A surface that mixes exposed hydrophobic side chains with charged and amide groups asks two things of a binder: it must cover the oily patch, and it must replace the water it strips from the polar groups alongside. A largely helical site on cytochrome c from Campylobacterota poses this problem for an antibody Fv. All structures and binding effects described here are computed, and none is measured.

Target: MKKIICAIFFGTCLLSTSLYASTVKGKIFYAQYLKPVCGFNGEVMGKKHTVSEWKTFYDNNQLSLAIKALCPNAPLMTTEKDLTNLYHFLSSFASDSGNVPSCN

Starting design: VH: EVQLVQSGAEVKKPGSSVKVSCKASGGTFRKGDISWVRQAPGQGLEWMGVIVPILGVTDYAQKFQGRVTITADESTSTAYMELSSLRSEDTAVYYCARQESGDDPSGVTYWGQGTLVTVSS VL: NFMLTQPHSVSESPGKTVTISCTRSSGSIDSAKVQWYQQRPGSAPTTVIYRDSERPSGVPDRFSGSIDSSSNSASLTISGLKTEDEADYYCQSYGTSRNNVVFGGGTKLTVL

Backbone model:
Amino acid sequence: MKKIICAIFFGTCLLSTSLYASTVKGKIFYAQYLKPVCGFNGEVMGKKHTVSEWKTFYDNNQLSLAIKALCPNAPLMTTEKDLTNLYHFLSSFASDSGNVPSCN
Amino acid sequence: EVQLVQSGAEVKKPGSSVKVSCKASGGTFRKGDISWVRQAPGQGLEWMGVIVPILGVTDYAQKFQGRVTITADESTSTAYMELSSLRSEDTAVYYCARQESGDDPSGVTYWGQGTLVTVSS
Amino acid sequence: NFMLTQPHSVSESPGKTVTISCTRSSGSIDSAKVQWYQQRPGSAPTTVIYRDSERPSGVPDRFSGSIDSSSNSASLTISGLKTEDEADYYCQSYGTSRNNVVFGGGTKLTVL
């Protein structure tokens, strides 16, 4: 386990834990609402695009289109909060993310 | 910088179709999207649809579903919008608009010069 | 879905500040990002604000965007008005359905 020194920049560590919480919420949302209709876990979906591609889809309001292209039966994404959580989760498993194991 | 150059003005009869082209330069064509927006004389902006080449998908405003077809040719960096069953109320300036990929800056929209389509009997 | 309501016209003197409102009729203004476009007569629109408050390169810093959650609105503020700022201004946002890109009705800014 790599040691992360956060003593000097406590605010930076808080931002990192907020991103992690959003990623966890995205994984839970995927497992509950997407996995049953897509038939594969979110790590598989995340690896279909790079970090830059996922960011582009999110920034351009195209995340729902990108998900439906990979999973035509995906439900309508109705809130920005759910989309933000999904974005952080999917991009954490992007093809160029280094395939870091999940920290669930 | 992204530049969008559209085909020239057209005059069409009711019931016919029109196909407007939009050639993109600058950036990587596959990484951005192309939207189509029209503006009737003296009126506001109205979104028609989008093509997202990297996803291989199109999406259309419900008002135009069934009448509009948006396509792209990656080899020529050109998007097309075809509107069928033209009526006089389709007289408008048709714009293509492009959002670039997330390299930098993500989310900024660049606009073509517009193409006037006049539908008259 | 929803509408974005803008004043039909606003006017102000050179050097002054103007604010153009964009009020969302249903759902929260915070549910999607807001863009602002400037359209001079006879010209294509150009982006002056994207993602609520970001300025593209080349847009003067006297253009600013903001969100007011309590009034469910976005605002474009132009300080130090110049005669070249005379144009139509459109806000734009997204609904929850993928086919729901919404423009405001537009505001004609006159610089007297």

Numbering runs sequentially along each chain. Binder residues are marked VH or VL, and unmarked residues belong to the target.

Round 1 changes VH lysine 31 to asparagine and VH glycine 102 to threonine. The lysine grazes Thr56, to which the glycine backbone hydrogen-bonds. Carrying both changes, the binder is predicted to interact more weakly than the starting design. No reliable binding arrangement emerges, perhaps because the loop needs glycine's flexibility.

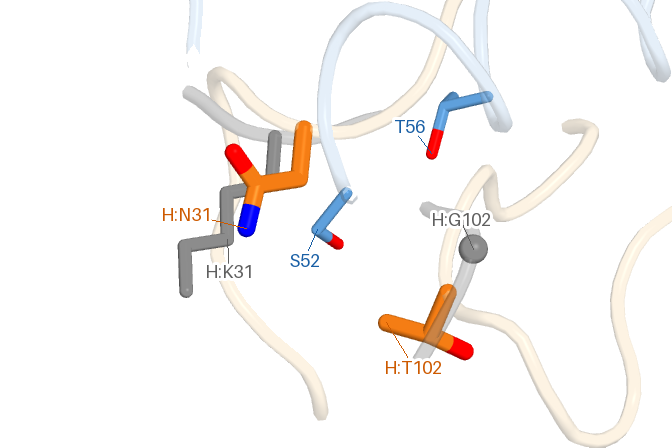
VH lysine 31 to asparagine and glycine 102 to threonine are overlaid on the earlier pose near Ser52 and Thr56, with old side chains gray, new ones orange and target residues blue. Each close-up shows one of several predicted models, with close polar atoms joined by dashes; some don't hold up in repeat predictions, and the text doesn't count them.

Round 2 returns to the start, changing VH leucine 55 to phenylalanine and VL arginine 98 to lysine. The leucine rests against Phe57, Leu65 and Ala66, while the arginine has no regular partner. Predicted binding is weaker. The binder cannot be placed with confidence, and the ring may be too bulky for this patch.

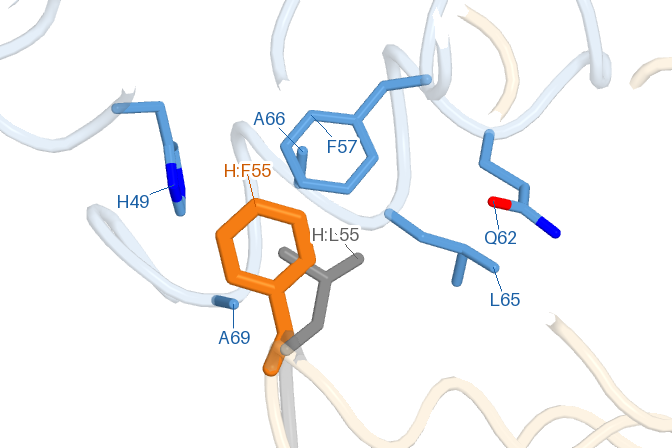
VH leucine 55 to phenylalanine, overlaid near Phe57, Leu65 and Ala66.

Round 3 changes the same VH leucine 55 to lysine, and VH serine 106, which hydrogen-bonds to Asp59, to glycine. This form is expected to grip less tightly. Its placement is uncertain, but pressing a charge onto hydrophobic residues is a plausible cost.

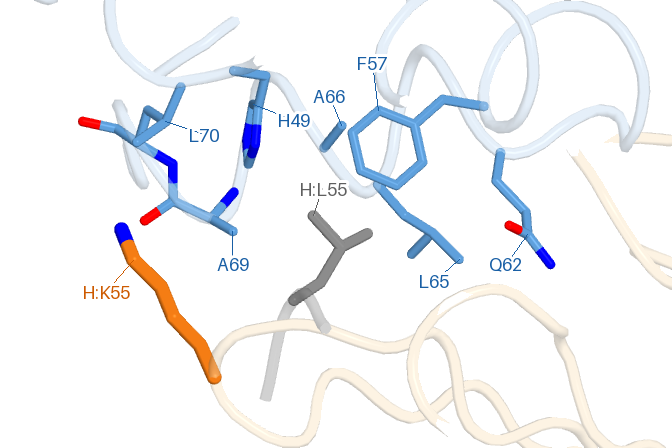
VH leucine 55 to lysine, overlaid near Phe57, Leu65 and Ala66.

Round 4 changes VH aspartate 103 to isoleucine and VL arginine 51 to threonine. The aspartate brushes Ser52, and the arginine forms a salt bridge with Asp59. The modelled interaction is weaker than the start's. No dependable complex results, possibly because threonine cannot supply the bridge.

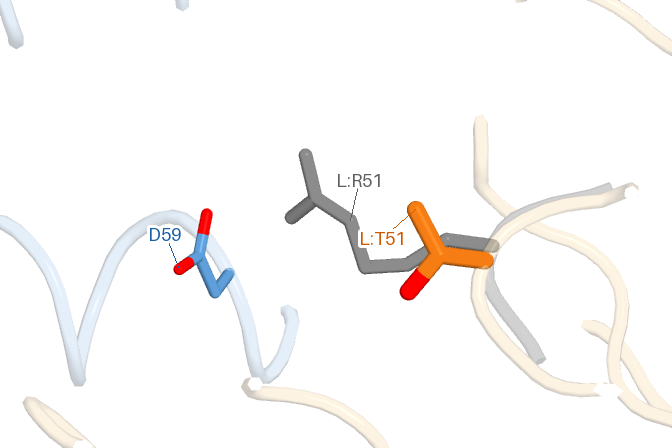
VL arginine 51 to threonine, overlaid near Asp59.

Round 5 changes VH aspartate 59, which lies against Leu65, to serine, and VL serine 97, which skims Leu76, to alanine. Computed binding is weaker. The pose is unresolved, and these modest contacts offer no clear explanation.

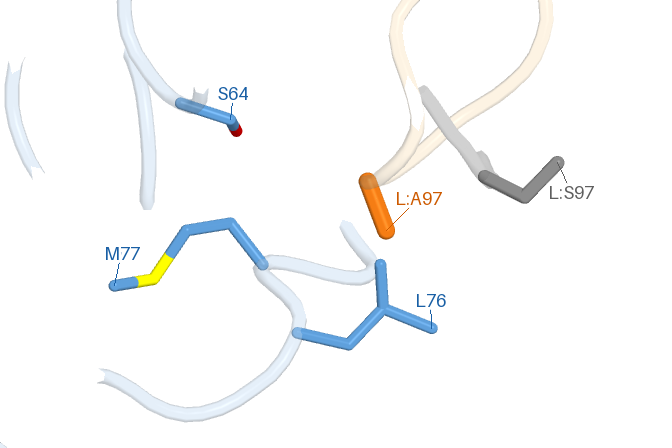
VL serine 97 to alanine, overlaid near Leu76 and Met77.

Round 6 changes only VL tyrosine 94, which leans on Asn61, to histidine. The histidine form is predicted to hold less tightly. It finds no convincing pose, suggesting that the smaller, more polar ring cannot replace tyrosine's packing.

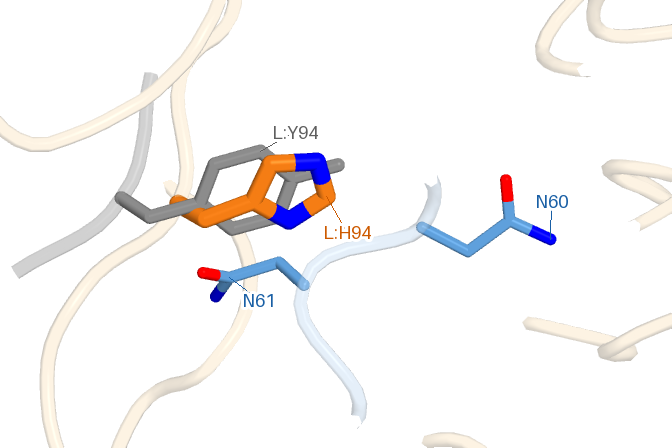
VL tyrosine 94 to histidine, overlaid near Asn60 and Asn61.

Round 7 changes VH proline 105 to glycine and VL alanine 32 to arginine. Neither original residue touches the target consistently. With both changes, the predicted interaction is stronger, and this design becomes the current lead. VL Arg32 hydrogen-bonds to the Met77 backbone and lies against Leu83, VH Gly105 grazes Lys55, and VL Asn99 gains hydrogen bonds to Asn61. Arginine's reach and a freer loop may both contribute.

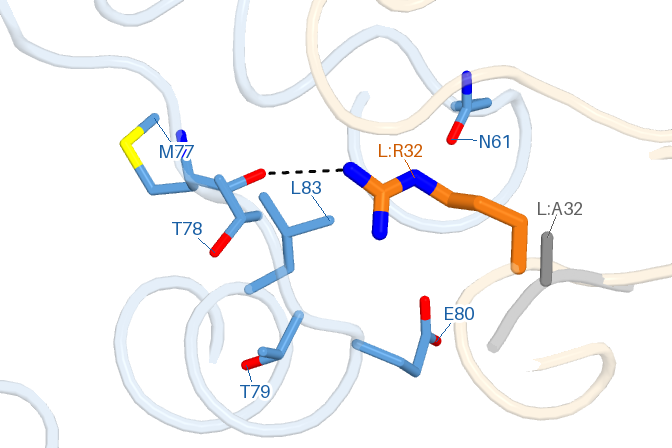
VL alanine 32 to arginine, with Asn61, Met77 and Leu83.

Round 8 changes VH serine 106 to threonine and VL serine 97 to aspartate. The first serine bonds to Asp59, and the second skims Leu76. Expected binding is weaker than the current lead's. VL Asp97 still skims Leu76, but VH Thr106 loses steady contact and VL Asn99 loses its bond to the Asn61 backbone. The missing hydrogen bonds probably matter.

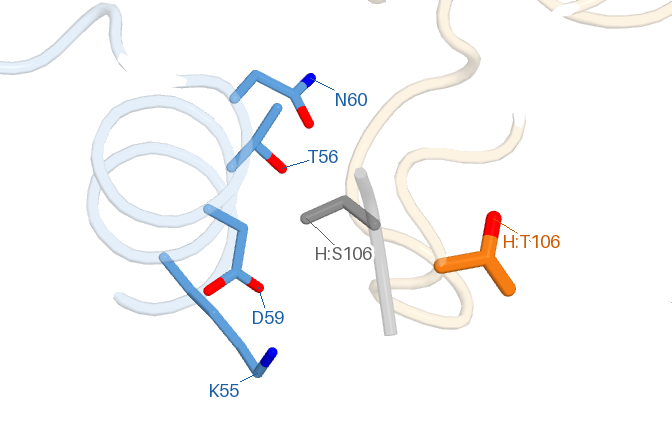
VH serine 106 to threonine, with Thr56, Asp59 and Asn60.

Round 9 changes VH aspartate 33 to asparagine and VH glycine 102 to leucine. These hydrogen-bond to Gln62 and, through the glycine backbone, to Thr56. The modelled grip is looser. No trustworthy pose appears, consistent with a need for glycine as in round 1, although the lost charge could also be responsible.

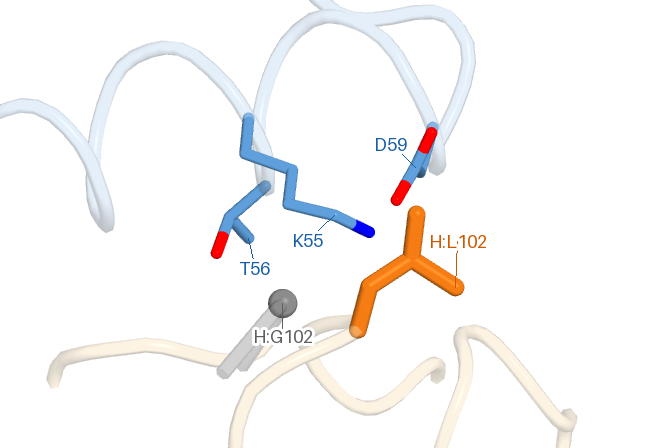
VH glycine 102 to leucine, overlaid near Lys55, Thr56 and Asp59.

Round 10 changes VH valine 57, in marginal contact with Ala69, to alanine. Carrying alanine, the binder forms a stronger predicted interaction and becomes the current lead. The pose shifts: VH Ala57 settles against Leu65, VH Ser101 and the VH Gly105 backbone bond to Thr56, and VL Arg32 meets Asn61, while some packing on Gln62 and Asn60 disappears. The smaller side chain apparently lets the whole binder seat differently.

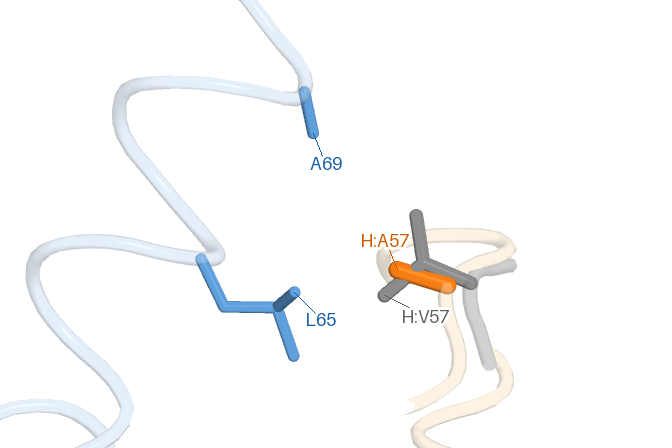
VH valine 57 to alanine, with Leu65 and Ala69.

Round 11 changes VH aspartate 103, still brushing Ser52, to serine, and VL arginine 98, still unpartnered, to tryptophan. This form is predicted to grip about as tightly, so the current lead stays. VH Ser103 brushes Ser52 too. VL Trp98 covers Leu76 and VL Ser97 meets Thr78, but VL Arg32 stops packing against Asn61, so gains and losses may cancel.

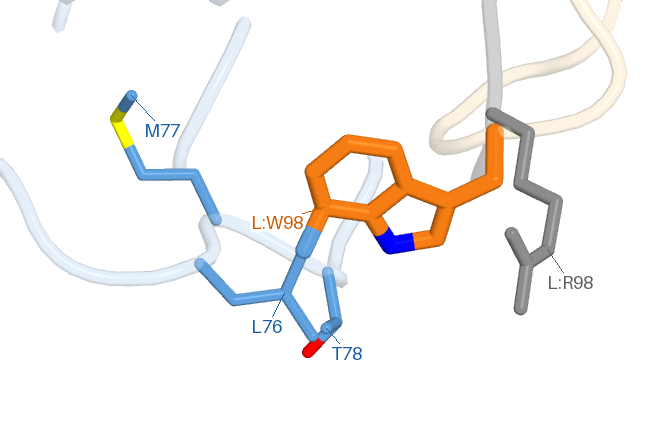
VL arginine 98 to tryptophan, with Leu76, Met77 and Thr78.

Round 12 changes VH serine 106 to threonine and VL arginine 32 to asparagine. The serine backbone now bonds to Thr56, while the arginine bonds to Asn61 and forms a salt bridge with Glu80. The computed interaction is weaker than the current lead's. VH Thr106 bonds to Asn60 and VL Ser31 to Glu80, but VL Asn32 only just reaches Asp59 and Asn61. The new bonds seem not to repay the loss of arginine's length and charge.

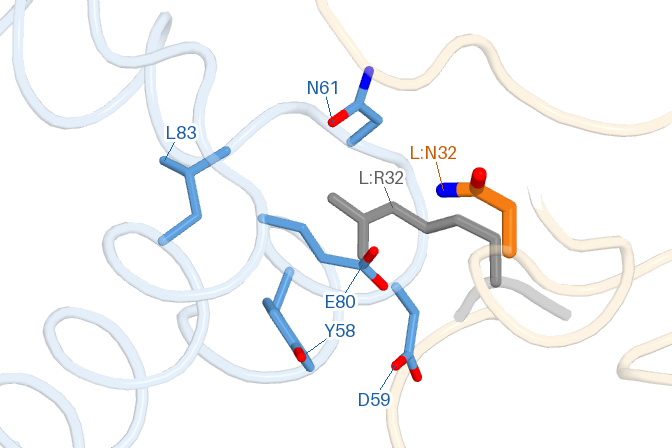
VL arginine 32 to asparagine, with Asp59, Asn61 and Glu80.

Round 13 changes VH isoleucine 54, packed against Glu53 and Phe57, to aspartate, and VH glycine 105, backbone-bonded to Thr56, to asparagine. Predicted binding is weaker. VH Asp54 sits close to Glu53, VH Asn105 loses steady contact, and VH Ser101 no longer bonds to Thr56. Repulsion between carboxylates likely compounds the lost bonds.

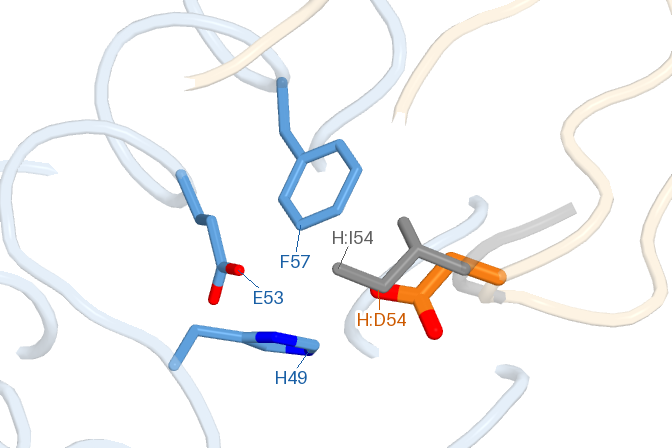
VH isoleucine 54 to aspartate, with His49, Glu53 and Phe57.

Round 14 changes VH serine 101 to tryptophan and VL arginine 51 to lysine. The serine bonds to Thr56, and the arginine now lies near the positive Lys55. This form is expected to grip more tightly and becomes the current lead. VH Trp101 spreads over Thr56 and Phe57, while VL Lys51 makes no lasting contact. The backbones of VH Gly102, VH Asp103 and VH Gly105 bond to Ser52, the last giving up Thr56, and VH Ile54 leaves Glu53. Broader packing, new bonds and reduced repulsion could each help.

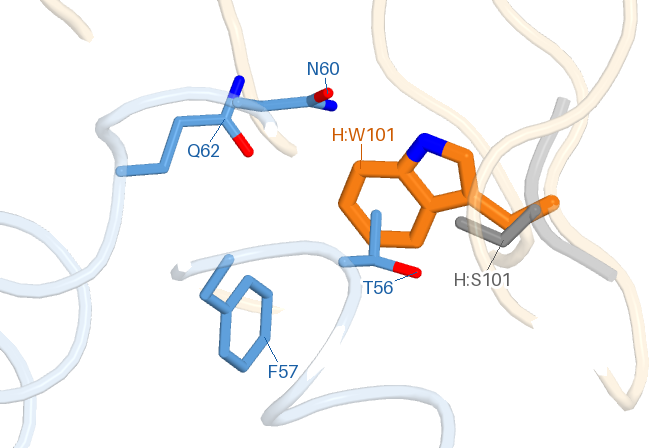
VH serine 101 to tryptophan, with Thr56 and Phe57.

Round 15 changes VH aspartate 33, bonded to Gln62, to arginine, and VL serine 97, resting on Thr78, to lysine. With these changes, the predicted interaction is far weaker than the current lead's. The complex has no well-defined arrangement, and long cations may not fit where short polar residues sat.

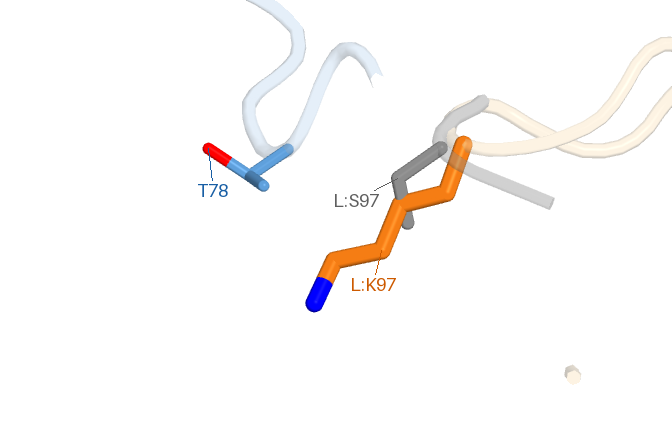
VL serine 97 to lysine, overlaid near Thr78.

Round 16 changes VH valine 52 to phenylalanine and VH tryptophan 101 to valine. The original valine lightly touches Gln62 and Leu65, and the tryptophan covers Thr56 and Phe57. Computed binding is much weaker. Without a reliable pose, crowding at the first position and lost packing at the second are both plausible.

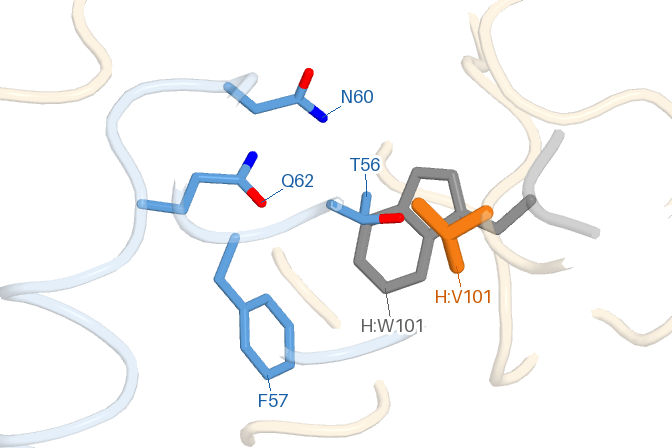
VH tryptophan 101 to valine, overlaid near Thr56 and Phe57.

Round 17 changes VL glycine 95 to glutamine and VL arginine 98 to threonine. Both now bond to Asn61 through their backbones. This form is predicted to hold less tightly. VL Gln95 keeps its bond but VL Thr98 disengages, suggesting that side chains here influence where the loop's backbone lies.

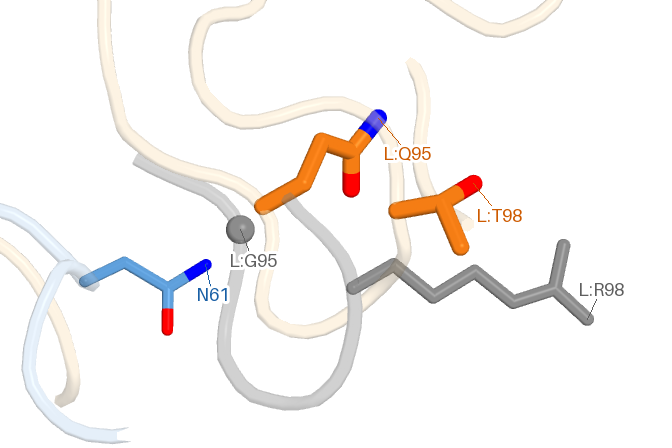
VL glycine 95 to glutamine and arginine 98 to threonine, with Asn61.

Round 18 changes VH isoleucine 54, packed against Phe57, to histidine, and VH aspartate 59, now grazing Leu65, to tyrosine. Carrying both, the binder forms a far weaker modelled interaction. VH His54 trades Phe57 for a hydrogen bond and packing with Glu53, VH Tyr59 lies against Leu65, and VL Arg98 loses its bond to Asn61. The new contacts appear to be poor substitutes for those surrendered.

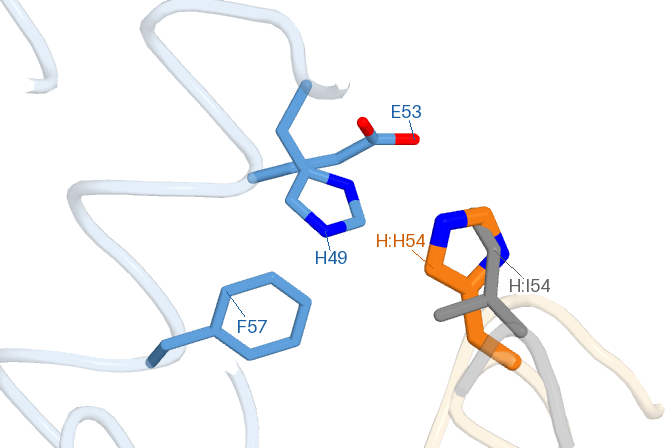
VH isoleucine 54 to histidine, with His49, Glu53 and Phe57.

The best design is that of round 14, predicted to bind far more strongly than the start, with a confidently modelled interface. It carries VH Ala57, VH Trp101, VH Gly105, VL Arg32 and VL Lys51.

Final design: VH: EVQLVQSGAEVKKPGSSVKVSCKASGGTFRKGDISWVRQAPGQGLEWMGVIVPILGATDYAQKFQGRVTITADESTSTAYMELSSLRSEDTAVYYCARQEWGDDGSGVTYWGQGTLVTVSS VL: NFMLTQPHSVSESPGKTVTISCTRSSGSIDSRKVQWYQQRPGSAPTTVIYKDSERPSGVPDRFSGSIDSSSNSASLTISGLKTEDEADYYCQSYGTSRNNVVFGGGTKLTVL

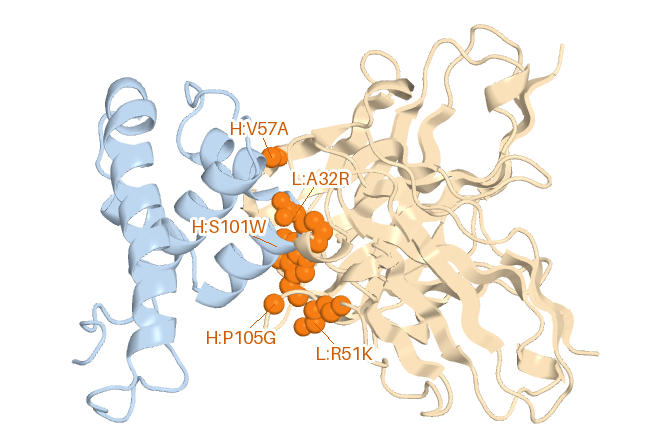
The final complex, with the target pale blue, the binder pale orange and side chains that differ from the start as orange spheres.

Against this target, the predictions favor hydrophobic cover of the appropriate size around Phe57 and Leu65: aliphatic VH Ile54 and VH Leu55, a small VH Ala57 and a broad VH Trp101. Beside that patch they favor matched polar partners, with VH Asp33 at Gln62, VH Ser106 and VL Tyr94 at Asn60, and the long, positive VL Arg32 at Asn61 and Glu80. Backbone bonds complete the interface, from the flexible loop containing VH Gly102 and VH Gly105 to Ser52, and from VL Gly95 and VL Arg98 to Asn61.

The predictions disfavor charged or polar replacements on the hydrophobic patch, an acid beside Glu53, aromatic bulk at VH positions 52 and 55, and side chains in place of those VH loop glycines. Only the preferences for VH Ala57 over valine and VL Tyr94 over histidine rest on single changes. The others are inferred from paired changes and modelled contacts.